# Changing an antibody's grip on ribosomal protein L25

The target is ribosomal protein L25, or general stress protein Ctc, from Dethiosulfovibrionaceae. The site spans a patch of beta strands, neighbouring loops and a short helical stretch.

Target sequence: MSENVKIILEARNETGKEVCGRLRRQGCLPVVVYGPGMKEPLLAKTDAKAAEAYLVGDFKSCQYDVTLPCGTVKTCSIKSAAKNHGTDQLLHIDFYCAE

Starting antibody Fv: VH: EVQLVQSGAEVKKPGSSVKVSCKASGGTSDIYILSWVRQAPGQGLEWMGGILSGFGITNYAQKFQGRVTITADESTSTAYMELSSLRSEDTAVYYCARRDLGGPGPITSWGQGTLVTVSS VL: NFMLTQPHSVSESPGKTVTISCTRSSGNIGDYSVYWYQQRPGSAPTTVIYRDDKRPSGVPDRFSGSIDSSSNSASLTISGLKTEDEADYYCQSSEGNGLYLVFGGGTKLTVL

Predicted complex (target, then binder):
């Protein structure tokens, strides 16, 4: 019996330019989350190594149990994921979370 | 605070294209939403499209799908809107508007506007 | 697709209070932030309310915003009206991934 892939997002307290580069050097992956009821897009971060595990196969067709920084769990899909073409390093992920 | 400065006014012939630039200074986030909004003489504000910087995600109003292209160059902090196959109805002031996502209070900042006149 | 409907015009005397409504035709007004913009003739819009009810620095506290989920609407309220408040006012909301914006048709405020 399979279970939904669980993803834990952490709050981004970092601000300023080039924050995403600093996060990646710290082993984190920048994330943006949006959808109905979220008022504004949410900036977050997640563990980069864990993200590699759930970005295999046809990941855009999957649904995920995403824990937001506030603790709320939403069912989300991955709308896009970007990689550095030359290094295969993940750059960012965006999630769409319907209710 | 983000300040937005747009390129100067243009006079164009029907059937041609125009590319308007919007250069940002300031801002505390590498992730922002930048929108292009136009206003024909005596009319209200009309959203054309937008881009989520850093992610490159674009959305366009259905009315402009196929005629508008929005891009951003993060190295110069400049966004662009290109509108093709111009008609007299495209005569308007074109604004850029930016909302930073990672800073304190995502306030929308507006550029000064760019008048594009399409005349035969 | 949804629309935001505003009254075409409103008027009121100096010192009084005016409320400009912004009704969303489908979906929930509370799902996405509402912004309010002021535009004087010949000028670019400026933000007077962001994220439903917050004021940018420099906007007087006589400007306030609110959301009414039961009527699926937002409101801009201006108390202590001044002649300088005479302008066009636009509400704005969004849908989808927050990039797709919708503006109200605008309300001309006249201060008599």
């Amino acid at each position: 019996m399979s279970e939904n892939v669980k993803i834990i997002l952490e709050a981004r307290n970092e601000t300023g330019k080039e924050v995403c580069g600093r996060l990646r050097r710290q082993g984190c992956l920048p994330v943006v989350v949006y959808g109905p009821g979220m008022k504004e897009p949410l900036l977050a971060k997640t563990d980069a190594k864990a993200a590699e595990a759930y970005l295999v196969g046809d990941f855009k067709s999957c649904q995920y149990d995403v824990t937001l920084p506030c603790g709320t769990v939403k069912t989300c899909s991955i709308k896009s994921a970007a990689k550095n073409h030359g290094t295969d390093q993940l750059l960012h992920i965006d999630f769409y979370c319907a209710e | 605070e983000v300040q937005l400065v747009q390129s100067g006014a243009e006079v164009k012939k029907p059937g041609s294209s125009v590319k308007v630039s919007c250069k940002a200074s300031g801002g505390t986030s590498d992730i922002y939403i930048l929108s292009w909004v136009r206003q024909a003489p005596g009319q209200g504000l009309e959203w054309m499209g937008g881009i989520l910087s850093g992610f490159g995600i674009t959305n366009y109003a259905q009315k402009f799908q196929g005629r508008v292209t929005i891009t951003a160059d993060e190295s110069t902090s400049t966004a662009y809107m290109e509108l093709s196959s111009l008609r007299s109805e495209d005569t308007a002031v074109y604004y850029c508007a930016r909302r930073d996502l990672g800073g304190p209070g995502p306030i929308t900042s507006w550029g000064q506007g760019t008048l594009v006149t399409v005349s035969s | 697709n949804f629309m935001l409907t505003q009254p075409h015009s409103v008027s009121e005397s100096p010192g009084k209070t005016v409320t400009i409504s912004c009704t969303r035709s489908s979906g929930n007004i509370g799902d996405y932030s509402v912004y309010w913009y002021q535009q004087r003739p010949g000028s670019a819009p400026t933000t007077v309310i962001y994220r439903d009810d917050k004021r940018p620095s420099g906007v007087p506290d006589r400007f306030s915003g609110s959301i009414d989920s039961s009527s699926n609407s937002a409101s801009l309220t201006i108390s202590g009206l001044k002649t300088e408040d005479e302008a066009d006012y636009y509400c704005q909301s969004s849908e989808g991934n927050g990039l797709y914006l919708v503006f109200g048709g605008g309300t001309k405020l006249t201060v008599l």

Binder residues are marked VH or VL, and numbering runs sequentially along each chain. Every structure and binding outcome here is computed rather than measured. Each trial modifies the best design so far, called the parent sequence.

## Trial 1: VH D30M + VL Y35K

Problem: What's the verdict on VH D30M + VL Y35K?

Solution: Unfavourable, with much weaker predicted binding. In the parent sequence, VH D30 forms a salt bridge with target R12, and VL Y35 hydrogen-bonds to target E40. Methionine lacks the charge and lysine the ring, so either could be responsible. The variant cannot be placed reliably.

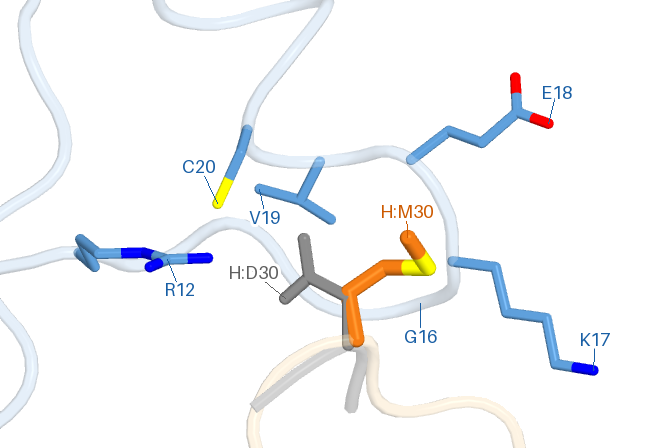
VH D30M near target R12 and C20, with the old side chain gray, the new one orange and target residues blue. Dashes in these pictures mark polar contacts in a single prediction; the discussion ignores those that don't recur across predictions.

## Trial 2: VL S33N

Problem: Only predicted gains earn a place. Does VL S33N qualify?

Solution: It doesn't; predicted binding falls sharply. VL S33 pairs backbones with target K39 and hydrogen-bonds to E40. Asparagine may be too large here, though its own contacts are uncertain.

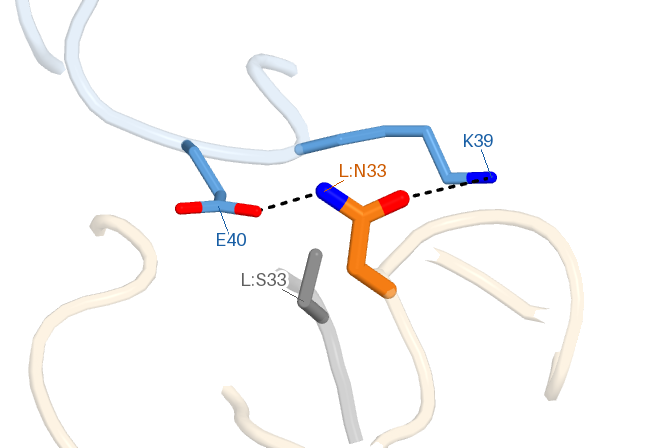
VL S33N beside target K39 and E40.

## Trial 3: VL G30D + VL N97D

Problem: How would the binder fare with VL G30D + VL N97D?

Solution: Likely on par with the parent sequence, which stays. VL D30 keeps glycine's backbone hydrogen bond to target K39. VL D97 still meets target Y34, adding Y96 and a backbone bond to G35. Losses elsewhere, including VL D31's bond to target G37, may offset this.

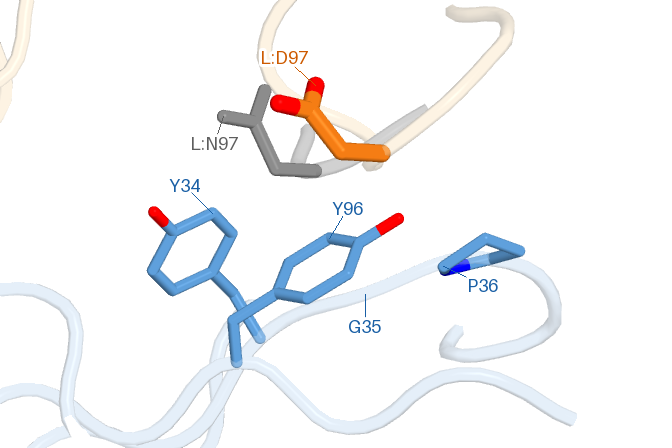
VL N97D among target Y34, G35 and Y96.

## Trial 4: VL R51N + VL D52Y

Problem: What's the call on VL R51N + VL D52Y?

Solution: Predicted binding is far weaker. VL R51 rests against target E40, and VL D52 forms a salt bridge with target K39. No dependable binding mode emerges, plausibly because both complementary charges are gone.

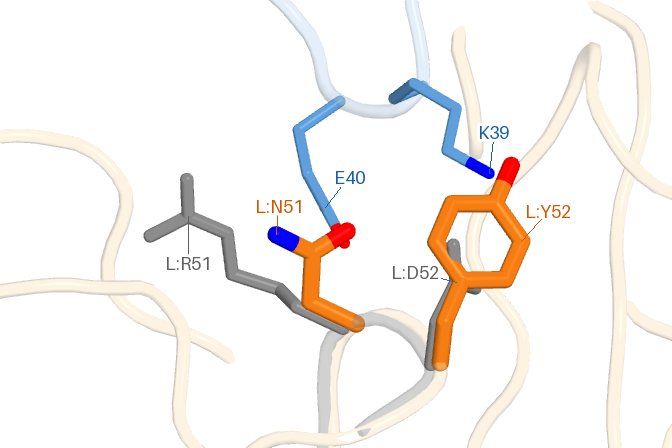
VL R51N + VL D52Y beside target K39 and E40.

## Trial 5: VH I31Y + VH I57L

Problem: Does VH I31Y + VH I57L make the cut?

Solution: No; predicted binding goes down. VH I31 makes hydrophobic contact with target L43, while VH I57 only grazes target S80 and D94. The variant's placement is uncertain, so the contacts don't explain the loss.

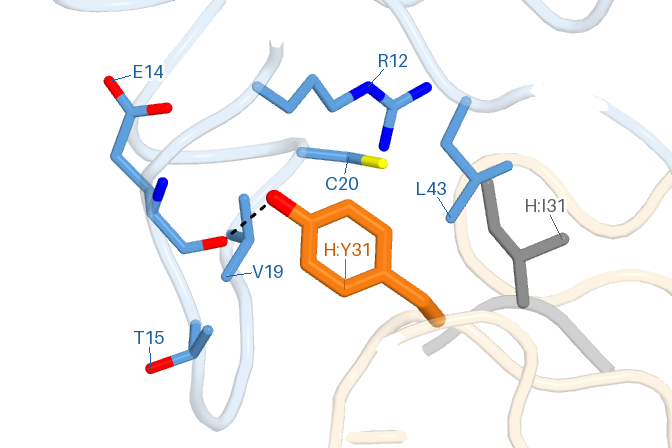
VH I31Y near target R12, C20 and L43.

## Trial 6: VL Y32R + VL N97Q

Problem: Were the binder to carry VL Y32R + VL N97Q, how would it compare?

Solution: Likely far worse. VL Y32 lies against target G35 and P36, and VL N97 against target Y34. Longer, flexible replacements may fit this surface poorly, but there is no trustworthy pose to check.

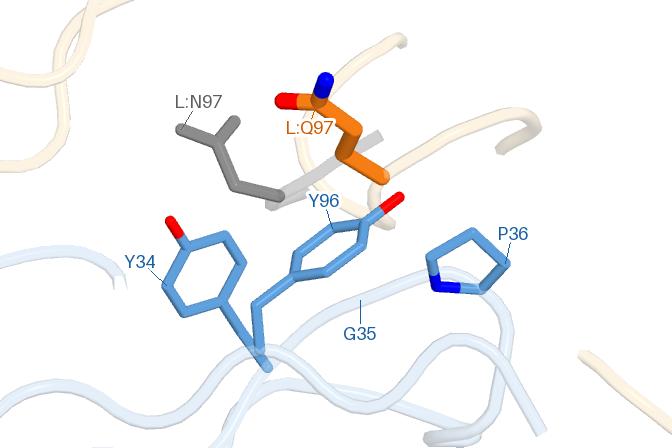
VL N97Q near target Y34, P36 and Y96.

## Trial 7: VH G54K + VL G30E

Problem: What's the verdict on VH G54K + VL G30E?

Solution: Strongly unfavourable for predicted binding. VH G54 brushes target H92, and the VL G30 backbone bonds to target K39. Replacing glycines adds bulk and restricts the backbone, but with the new geometry unresolved, neither change can be singled out.

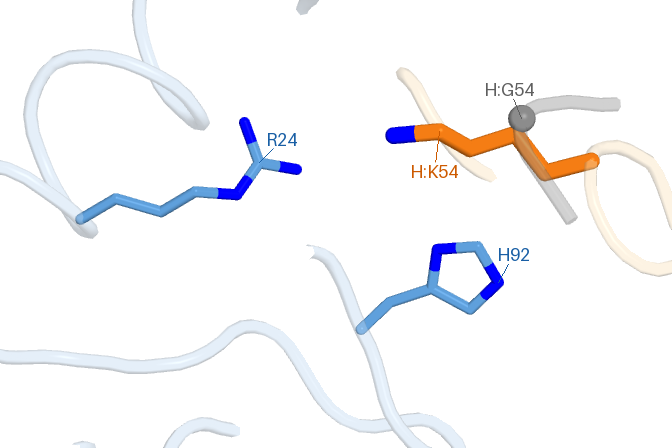
VH G54K near target R24 and H92.

## Trial 8: VH T28S + VH S29D

Problem: Does VH T28S + VH S29D earn a place?

Solution: It does; predicted binding rises, and both changes join the parent sequence. VH S29 only skims target L43. In a shifted pose, VH D29 contacts target E18 and hydrogen-bonds to the backbone of V19, C20 and G21. It may cap the helix, whose exposed amides would suit a carboxylate. VH position 28 moves its light contact from target T15 and G16 to G16 and K17. Neither change gets sole credit.

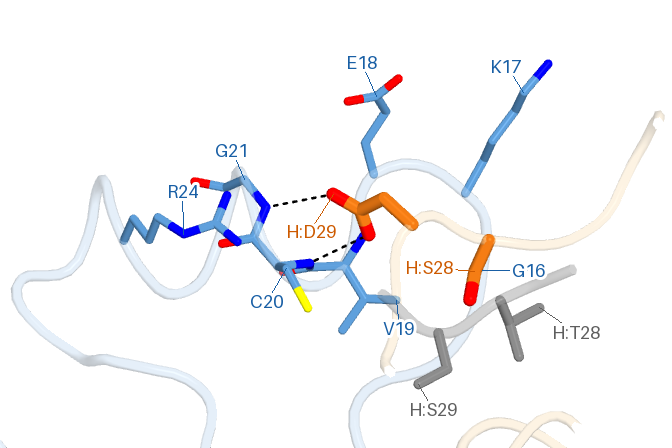
VH T28S + VH S29D along target G16 to G21.

## Trial 9: VL G30E + VL D52Y

Problem: How would VL G30E + VL D52Y fare against the new parent sequence?

Solution: Likely far worse. Both original residues hold target K39, by a backbone hydrogen bond and a salt bridge respectively. Tyrosine cannot keep that bridge, a possible cause, although the variant has no reliable pose.

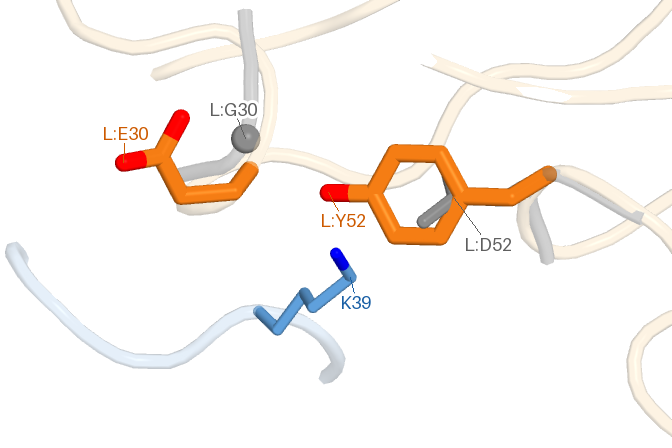
VL G30E + VL D52Y around target K39.

## Trial 10: VH F55L + VL S33G

Problem: How does VH F55L + VL S33G turn out?

Solution: Poorly, with much weaker predicted binding. VH F55 covers target S80, H92, I93 and D94, while VL S33 bonds to target K39 and E40. Leucine may cover less, and glycine lacks serine's hydroxyl. Their new contacts remain unclear.

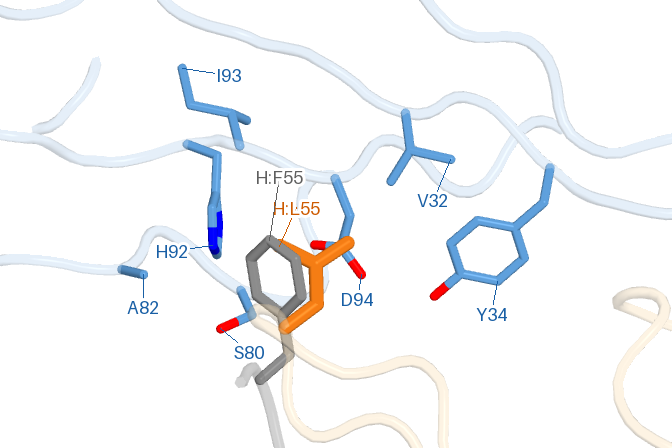
VH F55L over target S80, H92, I93 and D94.

## Trial 11: VH I31W + VL D31R

Problem: Does VH I31W + VL D31R qualify?

Solution: It qualifies; predicted binding goes up, and both changes carry forward. VH I31 touches target V32 and L43, whereas tryptophan also reaches P30, V31, H92 and D94. Its broad ring seems suited to these strands. VL R31 trades aspartate's faint contact with target M38 and K39 for a hydrogen bond to the P36 backbone. Either change, or both, may help.

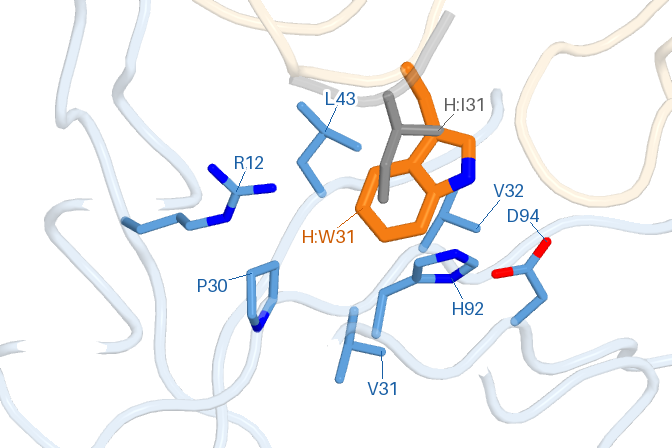
VH I31W against target P30, V32, L43, H92 and D94.

## Trial 12: VH S28T

Problem: Were the binder to regain threonine through VH S28T, how would it do?

Solution: Likely far worse. VH S28 sits against target K17. Threonine forms a backbone bond there, but VH D29 loses its bonds to target K17 and V19 and its contact with E18, despite gaining a salt bridge to R12. The extra methyl group appears to reposition the loop.

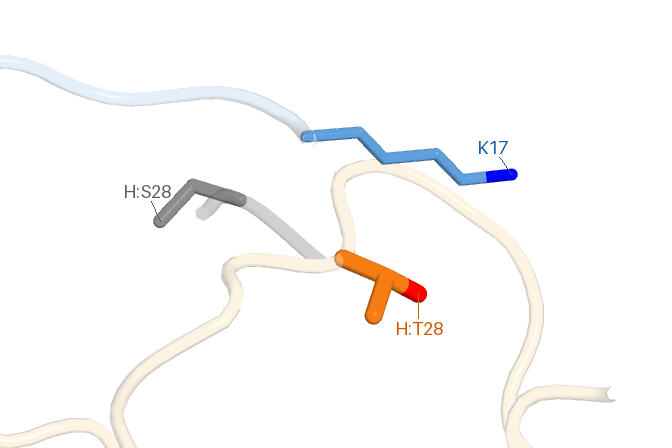
VH S28T beside target K17.

## Trial 13: VH S28T + VH W31I

Problem: What's the verdict on VH S28T + VH W31I?

Solution: Unfavourable, with a large predicted loss. VH T28 again bonds to target K17, and VH D29 loses the same contacts. Isoleucine reaches only target C20 and L43, giving up most of tryptophan's footprint. Since VH S28T alone does badly, the cost of VH W31I is unclear.

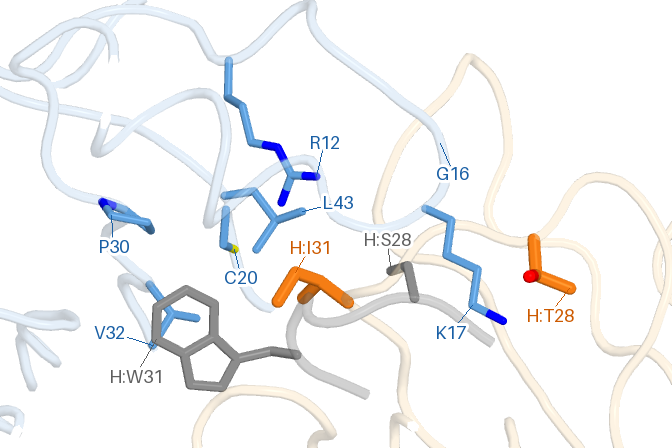
VH S28T + VH W31I near target K17, C20, V32 and L43.

## Trial 14: VH G54K

Problem: Does VH G54K make the cut alone?

Solution: Yes; predicted binding improves, and the change enters the parent sequence. Glycine has no consistent contact, whereas lysine leans on target H92, and VH W31 gains a hydrogen bond to target D94. Lysine's long chain probably adds useful packing. The trial 7 loss may therefore reflect VL G30E or the earlier parent sequence.

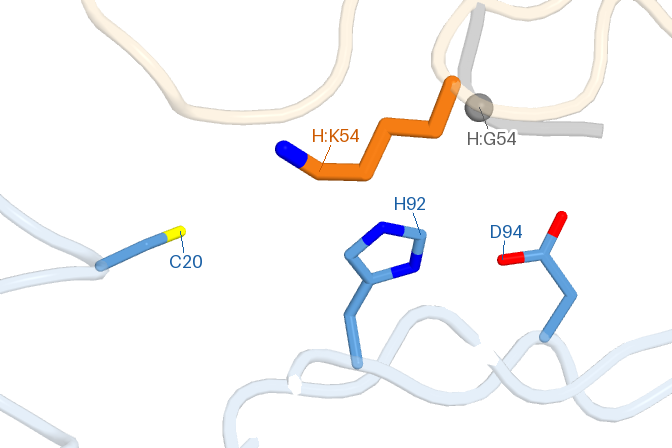
VH G54K near target H92 and D94.

## Trial 15: VH L101F + VL L99A

Problem: How would the binder fare carrying VH L101F + VL L99A?

Solution: Likely far worse than the parent sequence. VH F101 meets target P41 and L43, just as leucine does. VL A99 loses leucine's contact with target Y34, and VL S33 loses its backbone bond to target K39. The pair seems to surrender contacts without finding new partners.

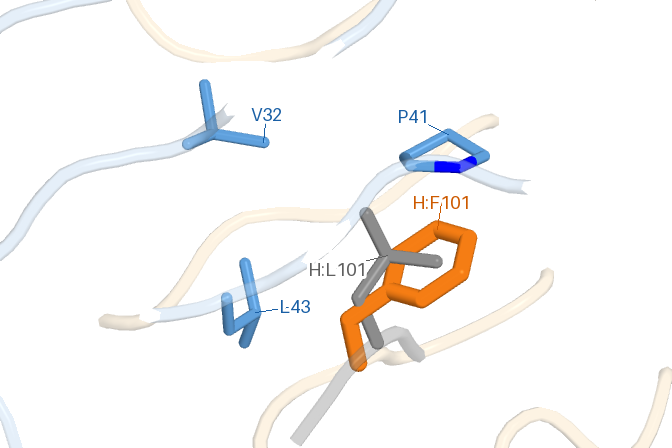
VH L101F near target V32, P41 and L43.

## The resulting design

The best design carries VH T28S + VH S29D + VH I31W + VH G54K + VL D31R. It is predicted to bind far better than the start, with a confidently modelled interface.

Final sequence: VH: EVQLVQSGAEVKKPGSSVKVSCKASGGSDDWYILSWVRQAPGQGLEWMGGILSKFGITNYAQKFQGRVTITADESTSTAYMELSSLRSEDTAVYYCARRDLGGPGPITSWGQGTLVTVSS VL: NFMLTQPHSVSESPGKTVTISCTRSSGNIGRYSVYWYQQRPGSAPTTVIYRDDKRPSGVPDRFSGSIDSSSNSASLTISGLKTEDEADYYCQSSEGNGLYLVFGGGTKLTVL

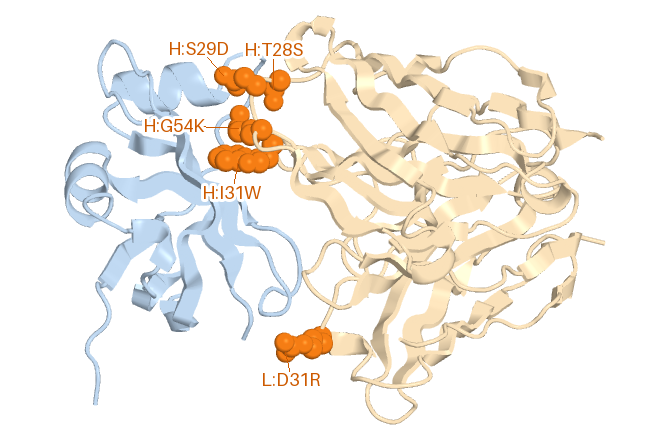
The final complex, with the target pale blue, the binder pale orange and changed side chains as orange spheres.

## What this target wants

Along target K17 to G21, the predictions favour a small serine at VH 28 beside a backbone-binding aspartate at VH 29, with acidic VH D30 facing target R12. On the strands, they favour broad aromatics at VH 31 and 55, lysine at VH 54 against target H92, and leucines at VH 101 and VL 99. Only VH S28 and VH K54 among these are supported by single changes.

Along target P36 to E40, the favoured partners are polar: VL R31 and Y32 for the backbone, VL S33 and Y35 for hydrogen bonds, and VL R51 and D52 for complementary charge.

The predictions argue against threonine at VH 28 and asparagine at VL 33. Paired changes also caution against glutamate at VL 30, removing the charges facing target R12, K39 and E40, or shrinking VH F55 and VL L99.